# Single-residue changes in a nanobody against a LysR substrate-binding domain

The target was a LysR substrate-binding domain-containing protein from Mesorhizobium sp., possibly represented by a single domain.

Target sequence: RRGGELIANARRIVSLLDETAASLVAPPLGGLVRIGIPAEYGRSILSRALGEFAQRHPRVEVTVRYAHSDSQVRALAAGELDLAVVFEWEGSSGGEVLMHDPTVWVTSTLHRMHEERPVPIALYSRNGWCRDFAIKSLQQRGLDYRVAYTSDTNGGLTLAVTSGLAIAPISRSNIPPDCRELTAADGFGDIDSSNVVLHRNPLATGEAIDGMENAIRDAFMLTRQAGAAAGL

Starting nanobody (VHH) sequence: EVQLVESGGGLVQPGGSLRLSCAASGGTISDYATGWFRQAPGKEREFVAAIRLLIPYTAYADSVKGRFTISADNSKNTAYLQMNSLKPEDTAVYYCAKGDWRSGSDWGQGTLVTVSS

Backbone model:
């Protein structure tokens, strides 16, 4: 009876060690790719890139980090990422410009909140460059506005628009269904001129990283072509 | 908890030059993008220039391209804005800021630049 209890406990101990070893031993046998990308590109653009990559490299483990551009730049420079997609103003950097994807005013076509005065807007909760540009955009057009919603995330701003609470600054390539960009014809102006830029860790080499880099390029190229075909 | 202190503002005649400094403490200027913004009386703050030292790049507002140059000295933990060919419309309080434009950032207290005859 004591022997049976000892065997049962030994089995539990061995099982815990096996689980722990498995979690620690997932070695990157040349088949790990670590990428950083803004969260707003995750659903459409990244899913396409991963799907195409997985068919060519089914055994490669992919790690995805969603974070702000400064965090991605630091992680890439520290060797914690192989590839990073970040926002930059138009300028001179060593990265590859994937797309010009400015922030634009977005309204729901179902709720039409841009026709309200004062215009209800959604903004990020914290002061920052994007918030300042959005407010400047309205002031240059003499538009009276009220802050109806605040959030720390892009998903929160999107929710405010689709729920009919406000208009919001959203990347042109990530306009939700049943929403549209507001333009000068609507009485609204530009917000920013931002590029989406790909950077590669210069020490990151190998077929898997090359393949992911190409998959990301192709996914952004297809997004640009779809926008051009829609008459943007 | 990065502290930013702007300096170098003053009165200057049109066509003149001025160099602004943004000294950082409590953090390393190479860890973040650093930007300059300005706010004229009765207006909202507007973007002027930005620099990033890691994976380096610079950017400028159209209104200052060719006249202003942003730079940084990592050994002094300081960013600079060299302003040449100044115009009266450049009159503003100039602020430096750190960080990602999507999530907010800390601001300095500002330094006044006045361009007038």
């Amino acid at each position: 009876r004591r022997g049976g209890e000892l065997i049962a406990n030994a089995r539990r101990i061995v099982s815990l060690l096996d689980e722990t070893a498995a979690s620690l031993v997932a070695p990157p046998l040349g088949g790990l790719v670590r990428i950083g990308i803004p969260a707003e590109y995750g659903r459409s653009i990244l899913s396409r890139a991963l799907g195409e990559f997985a068919q060519r490299h089914p055994r490669v483990e992919v790690t995805v980090r969603y974070a702000h551009s400064d965090s991605q730049v630091r992680a890439l420079a520290a060797g914690e990422l192989d590839l990073a997609v970040v926002f930059e103003w138009e300028g001179s950097s060593g990265g590859e410009v994937l797309m010009h994807d400015p922030t634009v005013w977005v309204t729901s076509t179902l709720h039409r909140m841009h026709e309200e005065r004062p215009v209800p807007i959604a903004l990020y909760s914290r002061n920052g460059w994007c918030r300042d540009f959005a407010i400047k955009s309205l002031q240059q057009r003499g538009l009276d506005y009220r802050v109806a919603y605040t959030s720390d995330t892009n998903g929160g701003l999107t929710l405010a628009v689709t729920s009919g609470l406000a208009i919001a600054p959203i990347s042109r390539s990530n306009i939700p269904p049943d929403c549209r960009e507001l333009t000068a014809a609507d009485g609204f102006g530009d917000i920013d001129s931002s590029n989406v830029v790909l950077h590669r860790n210069p020490l990151a080499t190998g077929e898997a990283i090359d393949g992911m880099e190409n998959a990301i390029r192709d996914a952004f190229m297809l997004t640009r072509q779809a926008g051009a075909a829609a008459g943007l | 908890e990065v502290q930013l202190v702007e300096s170098g503002g003053g009165l200057v005649q049109p066509g003149g030059s001025l160099r602004l400094s943004c000294a950082a403490s409590g953090g390393t200027i190479s860890d973040y993008a650093t930007g300059w913004f300005r706010q004229a009386p009765g207006k909202e703050r507007e973007f002027v220039a930005a620099i990033r030292l890691l994976i380096p790049y610079t950017a400028y507002a159209d209104s200052v391209k060719g006249r202003f140059t942003i730079s940084a000295d990592n050994s002094k933990n300081t960013a600079y804005l060299q302003m040449n060919s100044l115009k009266p419309e450049d009159t503003a309080v100039y602020y430096c800021a750190k960080g990602d434009w999507r999530s907010g950032s800390d601001w300095g207290q500002g330094t006044l630049v006045t361009v007038s005859s």

The site included the target's helical residues Asp70, Val73, Arg74 and Trp129, and a strand and loop running from Phe87 to Gly95. Numbering is sequential along each chain and follows no antibody scheme. Each trial changed the best design so far, termed the incumbent. All structures and binding effects were computed, and experiments would be needed to confirm them.

## Trial 1: Tyr57 to Arg

Tyr57 in CDR2, which rested against target Glu88, became Arg. The change was predicted to destabilize the complex. Arginine reached target Gly94 and His199 and hydrogen-bonded to the Ser93 backbone, apparently a poor exchange for the aromatic contact.

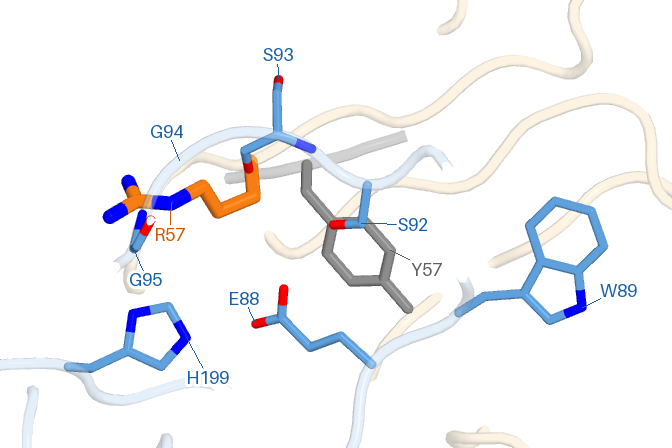
Tyr57 to Arg near target Glu88, Ser93 and His199, with the old side chain gray, the new one orange and target residues blue. Throughout, dashed lines are the polar contacts of just the one model drawn; only those that persist from model to model count as bonds in the text.

## Trial 2: Asp31 to Ile

Isoleucine replaced CDR1 Asp31, which touched target Arg74 and hydrogen-bonded to it through the backbone. The modelled interaction got weaker. Ile31 kept the contact without the bond, and binder Asp100 lost its backbone bond to target Asp70, suggesting that this region suited a polar residue.

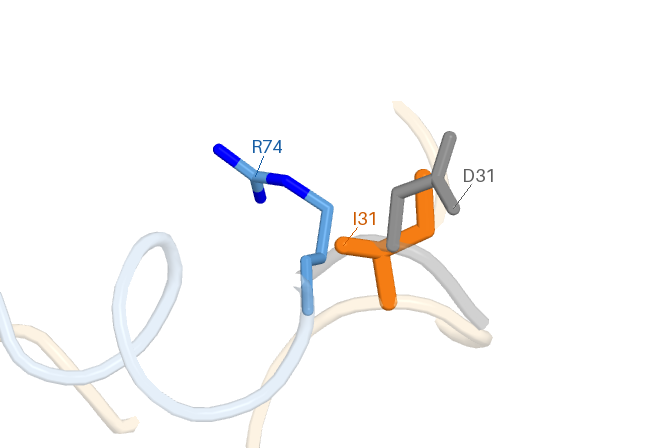
Asp31 to Ile beside target Arg74.

## Trial 3: Pro56 to Gly

Pro56 in CDR2, which had no persistent target contact, became Gly. This was computed to be favorable, and the variant became the incumbent. Glycine also stayed clear of the target, but binder Arg52 gained a hydrogen bond to the target's Phe87 backbone, while Phe47 and Tyr57 met target Glu90 and Gly95, respectively. A more flexible loop may have let these residues settle.

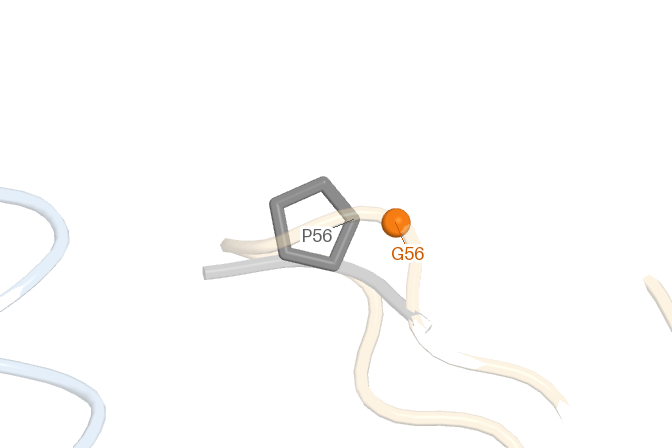
Pro56 to Gly, with the old binder superposed on the new pose and no target residue close enough to draw.

## Trial 4: Arg52 to Gln

Glutamine replaced CDR2 Arg52, which formed salt bridges with target Asp70 and Glu88, touched Val73 and bonded to the Phe87 backbone. The variant was predicted to bind far worse. Shorter and neutral, Gln52 only grazed Asp70 and Val73, so the lost charge pairing probably mattered.

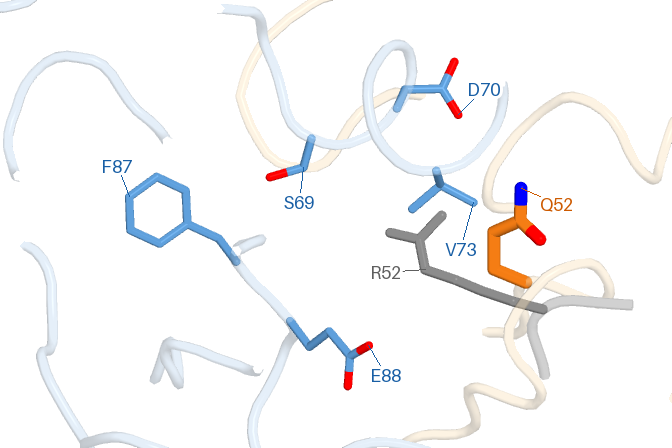
Arg52 to Gln near target Asp70, Val73 and Glu88.

## Trial 5: Arg52 to Ile

The same arginine, bridging target Asp70 and Glu88, was changed to Ile. This was predicted to be very harmful. No reliable binding geometry emerged, although a hydrocarbon side chain would be expected to leave both carboxylates unpaired.

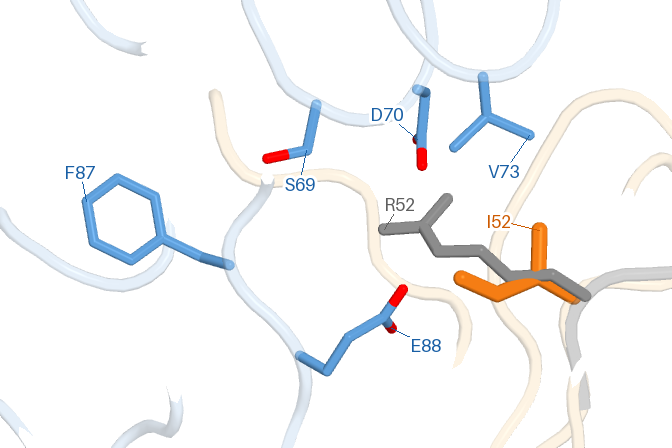
Arg52 to Ile, superposed on the earlier pose, near target Asp70 and Glu88.

## Trial 6: Arg52 to Tyr

Tyrosine next took the place of Arg52 between the two target acids. The modelled interaction got much weaker. The binder's placement was uncertain, but all three replacements pointed to a need for arginine's charge and reach.

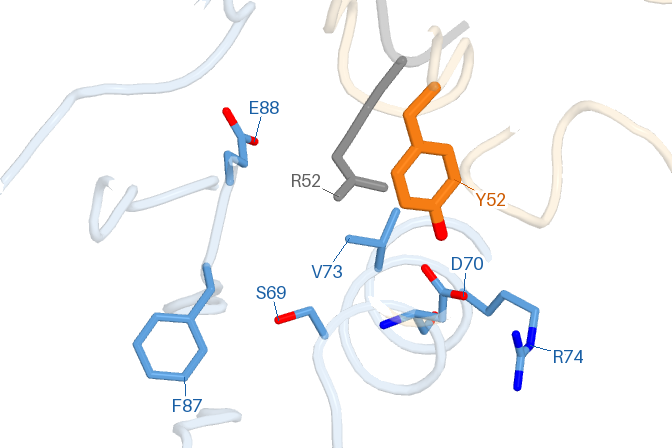
Arg52 to Tyr near target Asp70, Arg74 and Glu88.

## Trial 7: Tyr32 to Asp

Tyr32 in CDR1, which only brushed target Asp70, became Asp. The change was predicted to be harmless but offered no clear gain and was not retained. Asp32 formed a salt bridge with target Arg74, perhaps offset by repulsion from nearby Asp70.

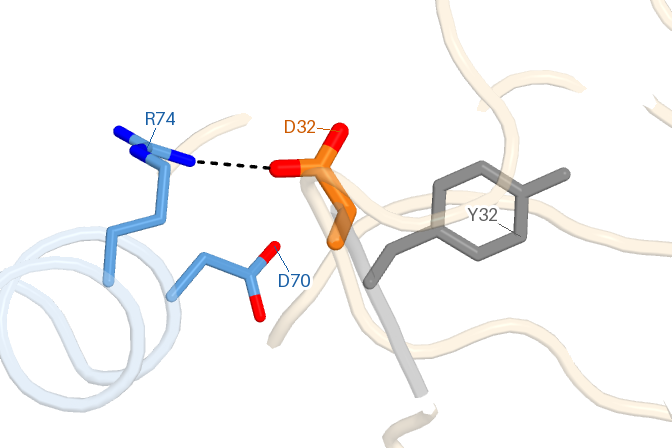
Tyr32 to Asp beside target Asp70 and Arg74.

## Trial 8: Ile55 to Met

Methionine replaced CDR2 Ile55, which lay against target Val73 and His199. This was computed to be strongly unfavorable. Met55 kept both contacts, yet binder Arg52 lost its bond to target Phe87, and Tyr57 parted from target Glu88 and Gly95. Branched isoleucine may have braced the loop better.

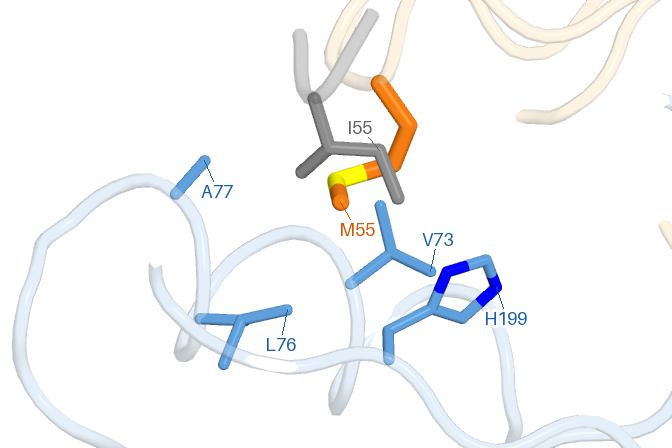
Ile55 to Met near target Val73 and His199.

## Trial 9: Tyr57 to Glu

Binder Tyr57, now touching target Glu88, Gly94, Gly95 and His199, became Glu. The change was predicted to destabilize the complex severely. The variant could not be placed with confidence; removing the ring and bringing negative charge near Glu88 were plausible causes.

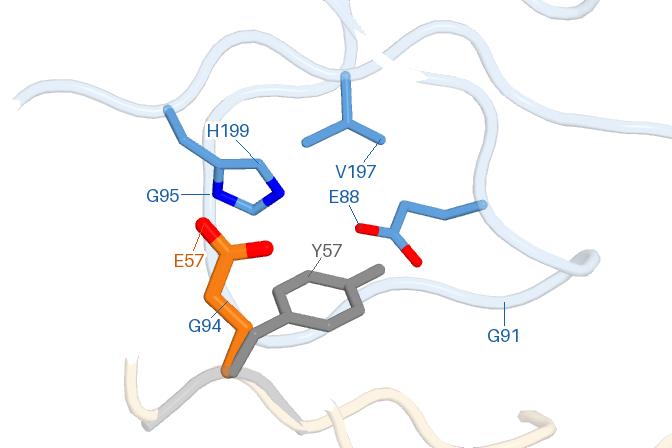
Tyr57 to Glu, superposed on the earlier pose, near target Glu88, Gly95 and His199.

## Trial 10: Ser105 to Phe

Phenylalanine replaced CDR3 Ser105, which touched target Trp129 and hydrogen-bonded to Asp132. Predicted binding was essentially unchanged, and the incumbent stayed. The ring found target Trp89 and Phe133, possibly balancing the loss of serine's contacts and of a bond between binder Asp100 and target Ser69.

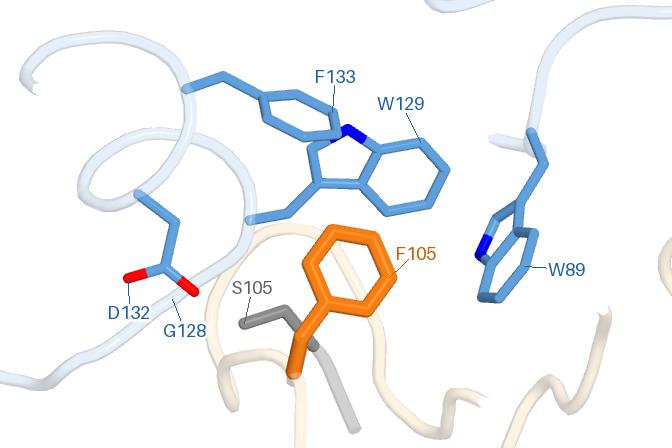
Ser105 to Phe near target Trp89, Trp129, Asp132 and Phe133.

## Trial 11: Tyr57 to Arg

Arginine again replaced Tyr57, this time beside Gly56, where the ring spanned target Glu88, Gly94, Gly95 and His199. The variant was predicted to bind far worse. Arg57 touched only Gly94. The penalty exceeded that of the first trial, perhaps because tyrosine now had more contacts to lose.

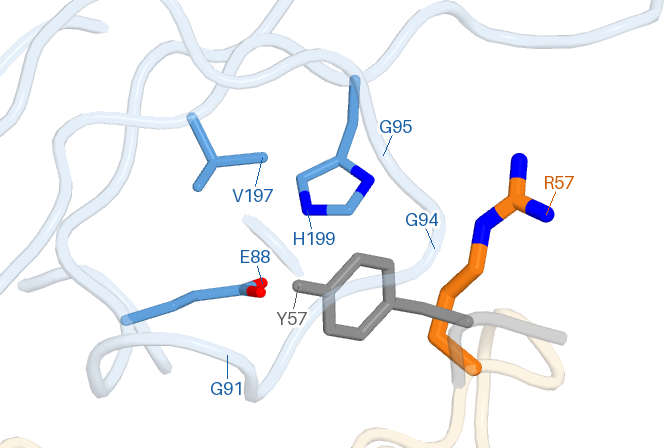
Tyr57 to Arg near target Glu88, Gly94 and His199.

## Trial 12: Trp101 to Pro

Trp101 in CDR3, which contacted target Phe87, Trp89, Asp192 and Ser194, became Pro. The change was predicted to stabilize the complex and was carried forward alongside Gly56. Proline gave up Asp192 but kept the rest and added target Glu88 and Trp129. New hydrogen bonds joined the binder's Gly99 backbone to target Trp89, and binder Arg102 to the target's Asp101 backbone. Proline may have fixed a better-fitting loop shape, outweighing the loss of binder Asp100's bonds to target Ser69 and Asp70.

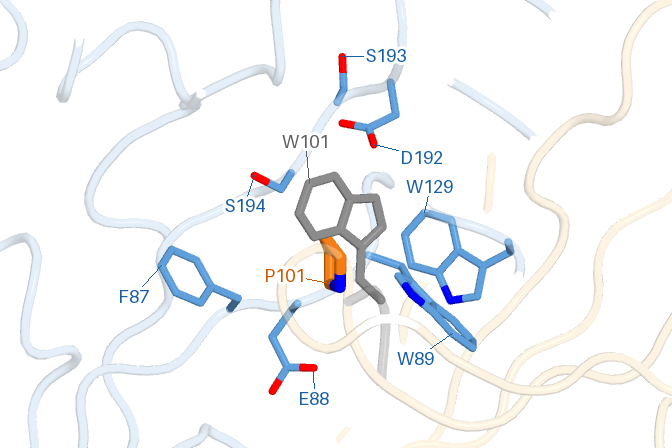
Trp101 to Pro among target Phe87, Trp89, Trp129 and Ser194.

## Trial 13: Gly99 to Ile

Isoleucine replaced CDR3 Gly99, whose backbone bonded to target Trp89. This was predicted to be very harmful. No dependable pose was obtained, so the cause remained uncertain; the loop may have lacked room for a branched side chain.

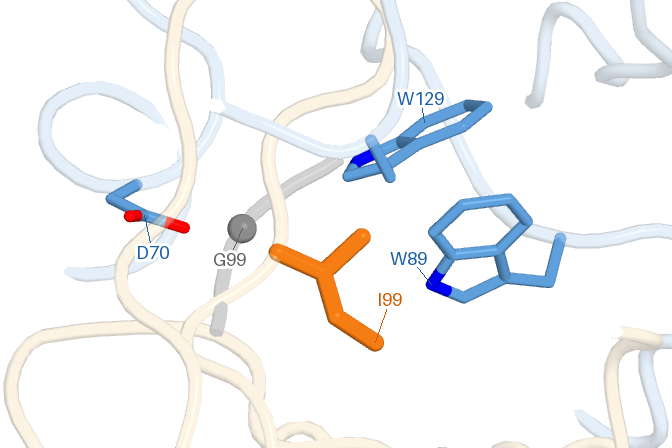
Gly99 to Ile near target Asp70, Trp89 and Trp129.

## Trial 14: Asp100 to Phe

Asp100 in CDR3, touching target Phe87 and close to the like-charged Asp70, became Phe. The modelled interaction got much weaker. Although the ring contacted target Ser69, Asp70 and Phe87, framework Tyr60 and Asp62 lost their hydrogen bonds to target Ser92. The added bulk may have shifted the binder.

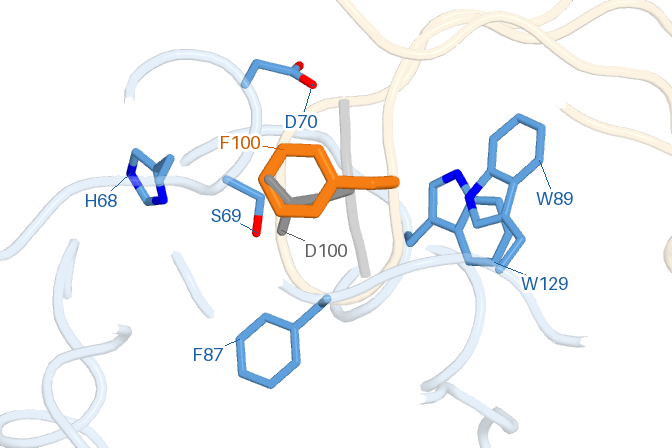
Asp100 to Phe near target Ser69, Asp70 and Phe87.

## Trial 15: Ala33 to Tyr

Tyrosine replaced CDR1 Ala33, whose backbone hydrogen-bonded to target Asp70. The change was computed to be unfavorable. Tyr33 kept that bond, added one to target Glu88 and touched Ser69, Val73 and Trp89. However, binder Arg52 lost its bond to target Phe87 and approached the positive Arg74, suggesting that the ring displaced it.

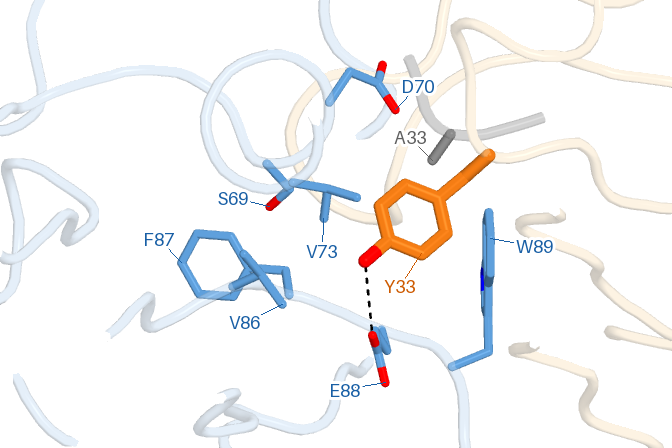
Ala33 to Tyr near target Asp70, Glu88 and Trp89.

## Trial 16: Ala33 to Phe

Ala33, with its backbone bond to target Asp70, was then changed to Phe. The variant was predicted to bind far worse. Phe33 kept the bond and touched target Glu88 and Trp89, but binder Tyr60 and Asp62 lost their bonds to target Ser92, as did Gly99 to target Trp89. Both rings seemed too large, with tyrosine's hydroxyl perhaps compensating in part.

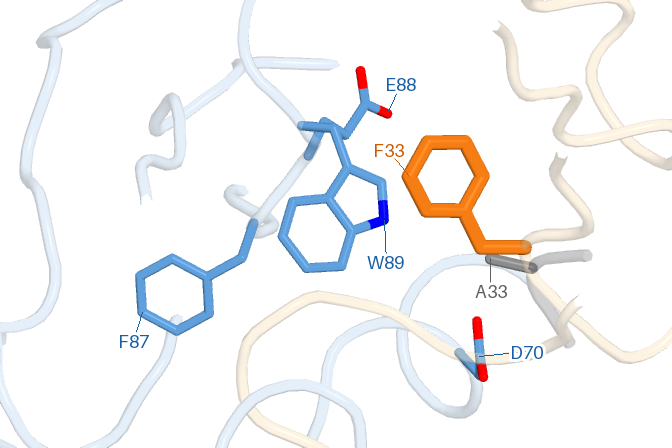
Ala33 to Phe near target Asp70, Glu88 and Trp89.

## The resulting design and the target's preferences

The best design combined Pro56 to Gly with Trp101 to Pro and was predicted to bind far better than the starting nanobody, through a confidently modelled interface.

Final sequence: EVQLVESGGGLVQPGGSLRLSCAASGGTISDYATGWFRQAPGKEREFVAAIRLLIGYTAYADSVKGRFTISADNSKNTAYLQMNSLKPEDTAVYYCAKGDPRSGSDWGQGTLVTVSS

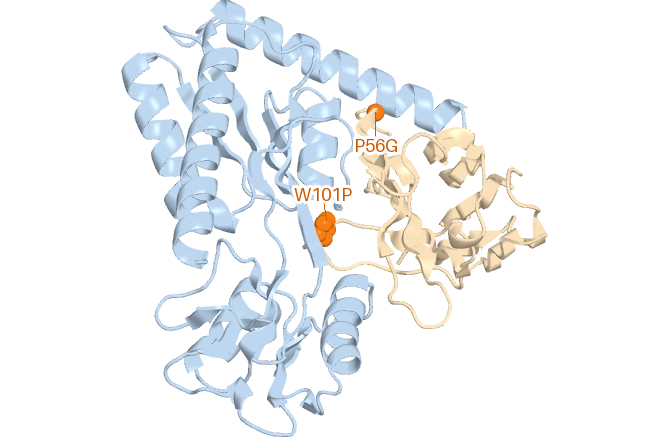
The final complex, with the target pale blue, the binder pale orange and the changed side chains as orange spheres.

The predictions favored arginine at binder position 52 to pair with target Asp70 and Glu88, branched isoleucine at 55 against Val73 and His199, and tyrosine at 57 across Glu88 and Gly95. In CDR1, they preferred aspartate at 31 beside target Arg74 and a small residue at 33. In CDR3, compact Gly99 and Pro101 suited the target's aromatic patch of Phe87, Trp89 and Trp129. Binder Arg102 paired with target Glu40 and Asp101, and framework Phe37 and Phe47 met target Trp89, although these were never varied.

Loop shape appeared to matter, with flexibility favored at 56 and constraint at 101, while positions 32 and 105 tolerated the changes tried. The predictions argued against neutral replacements at 52, charged ones at 57, methionine at 55, isoleucine at 31, and added bulk at 33, 99 or 100.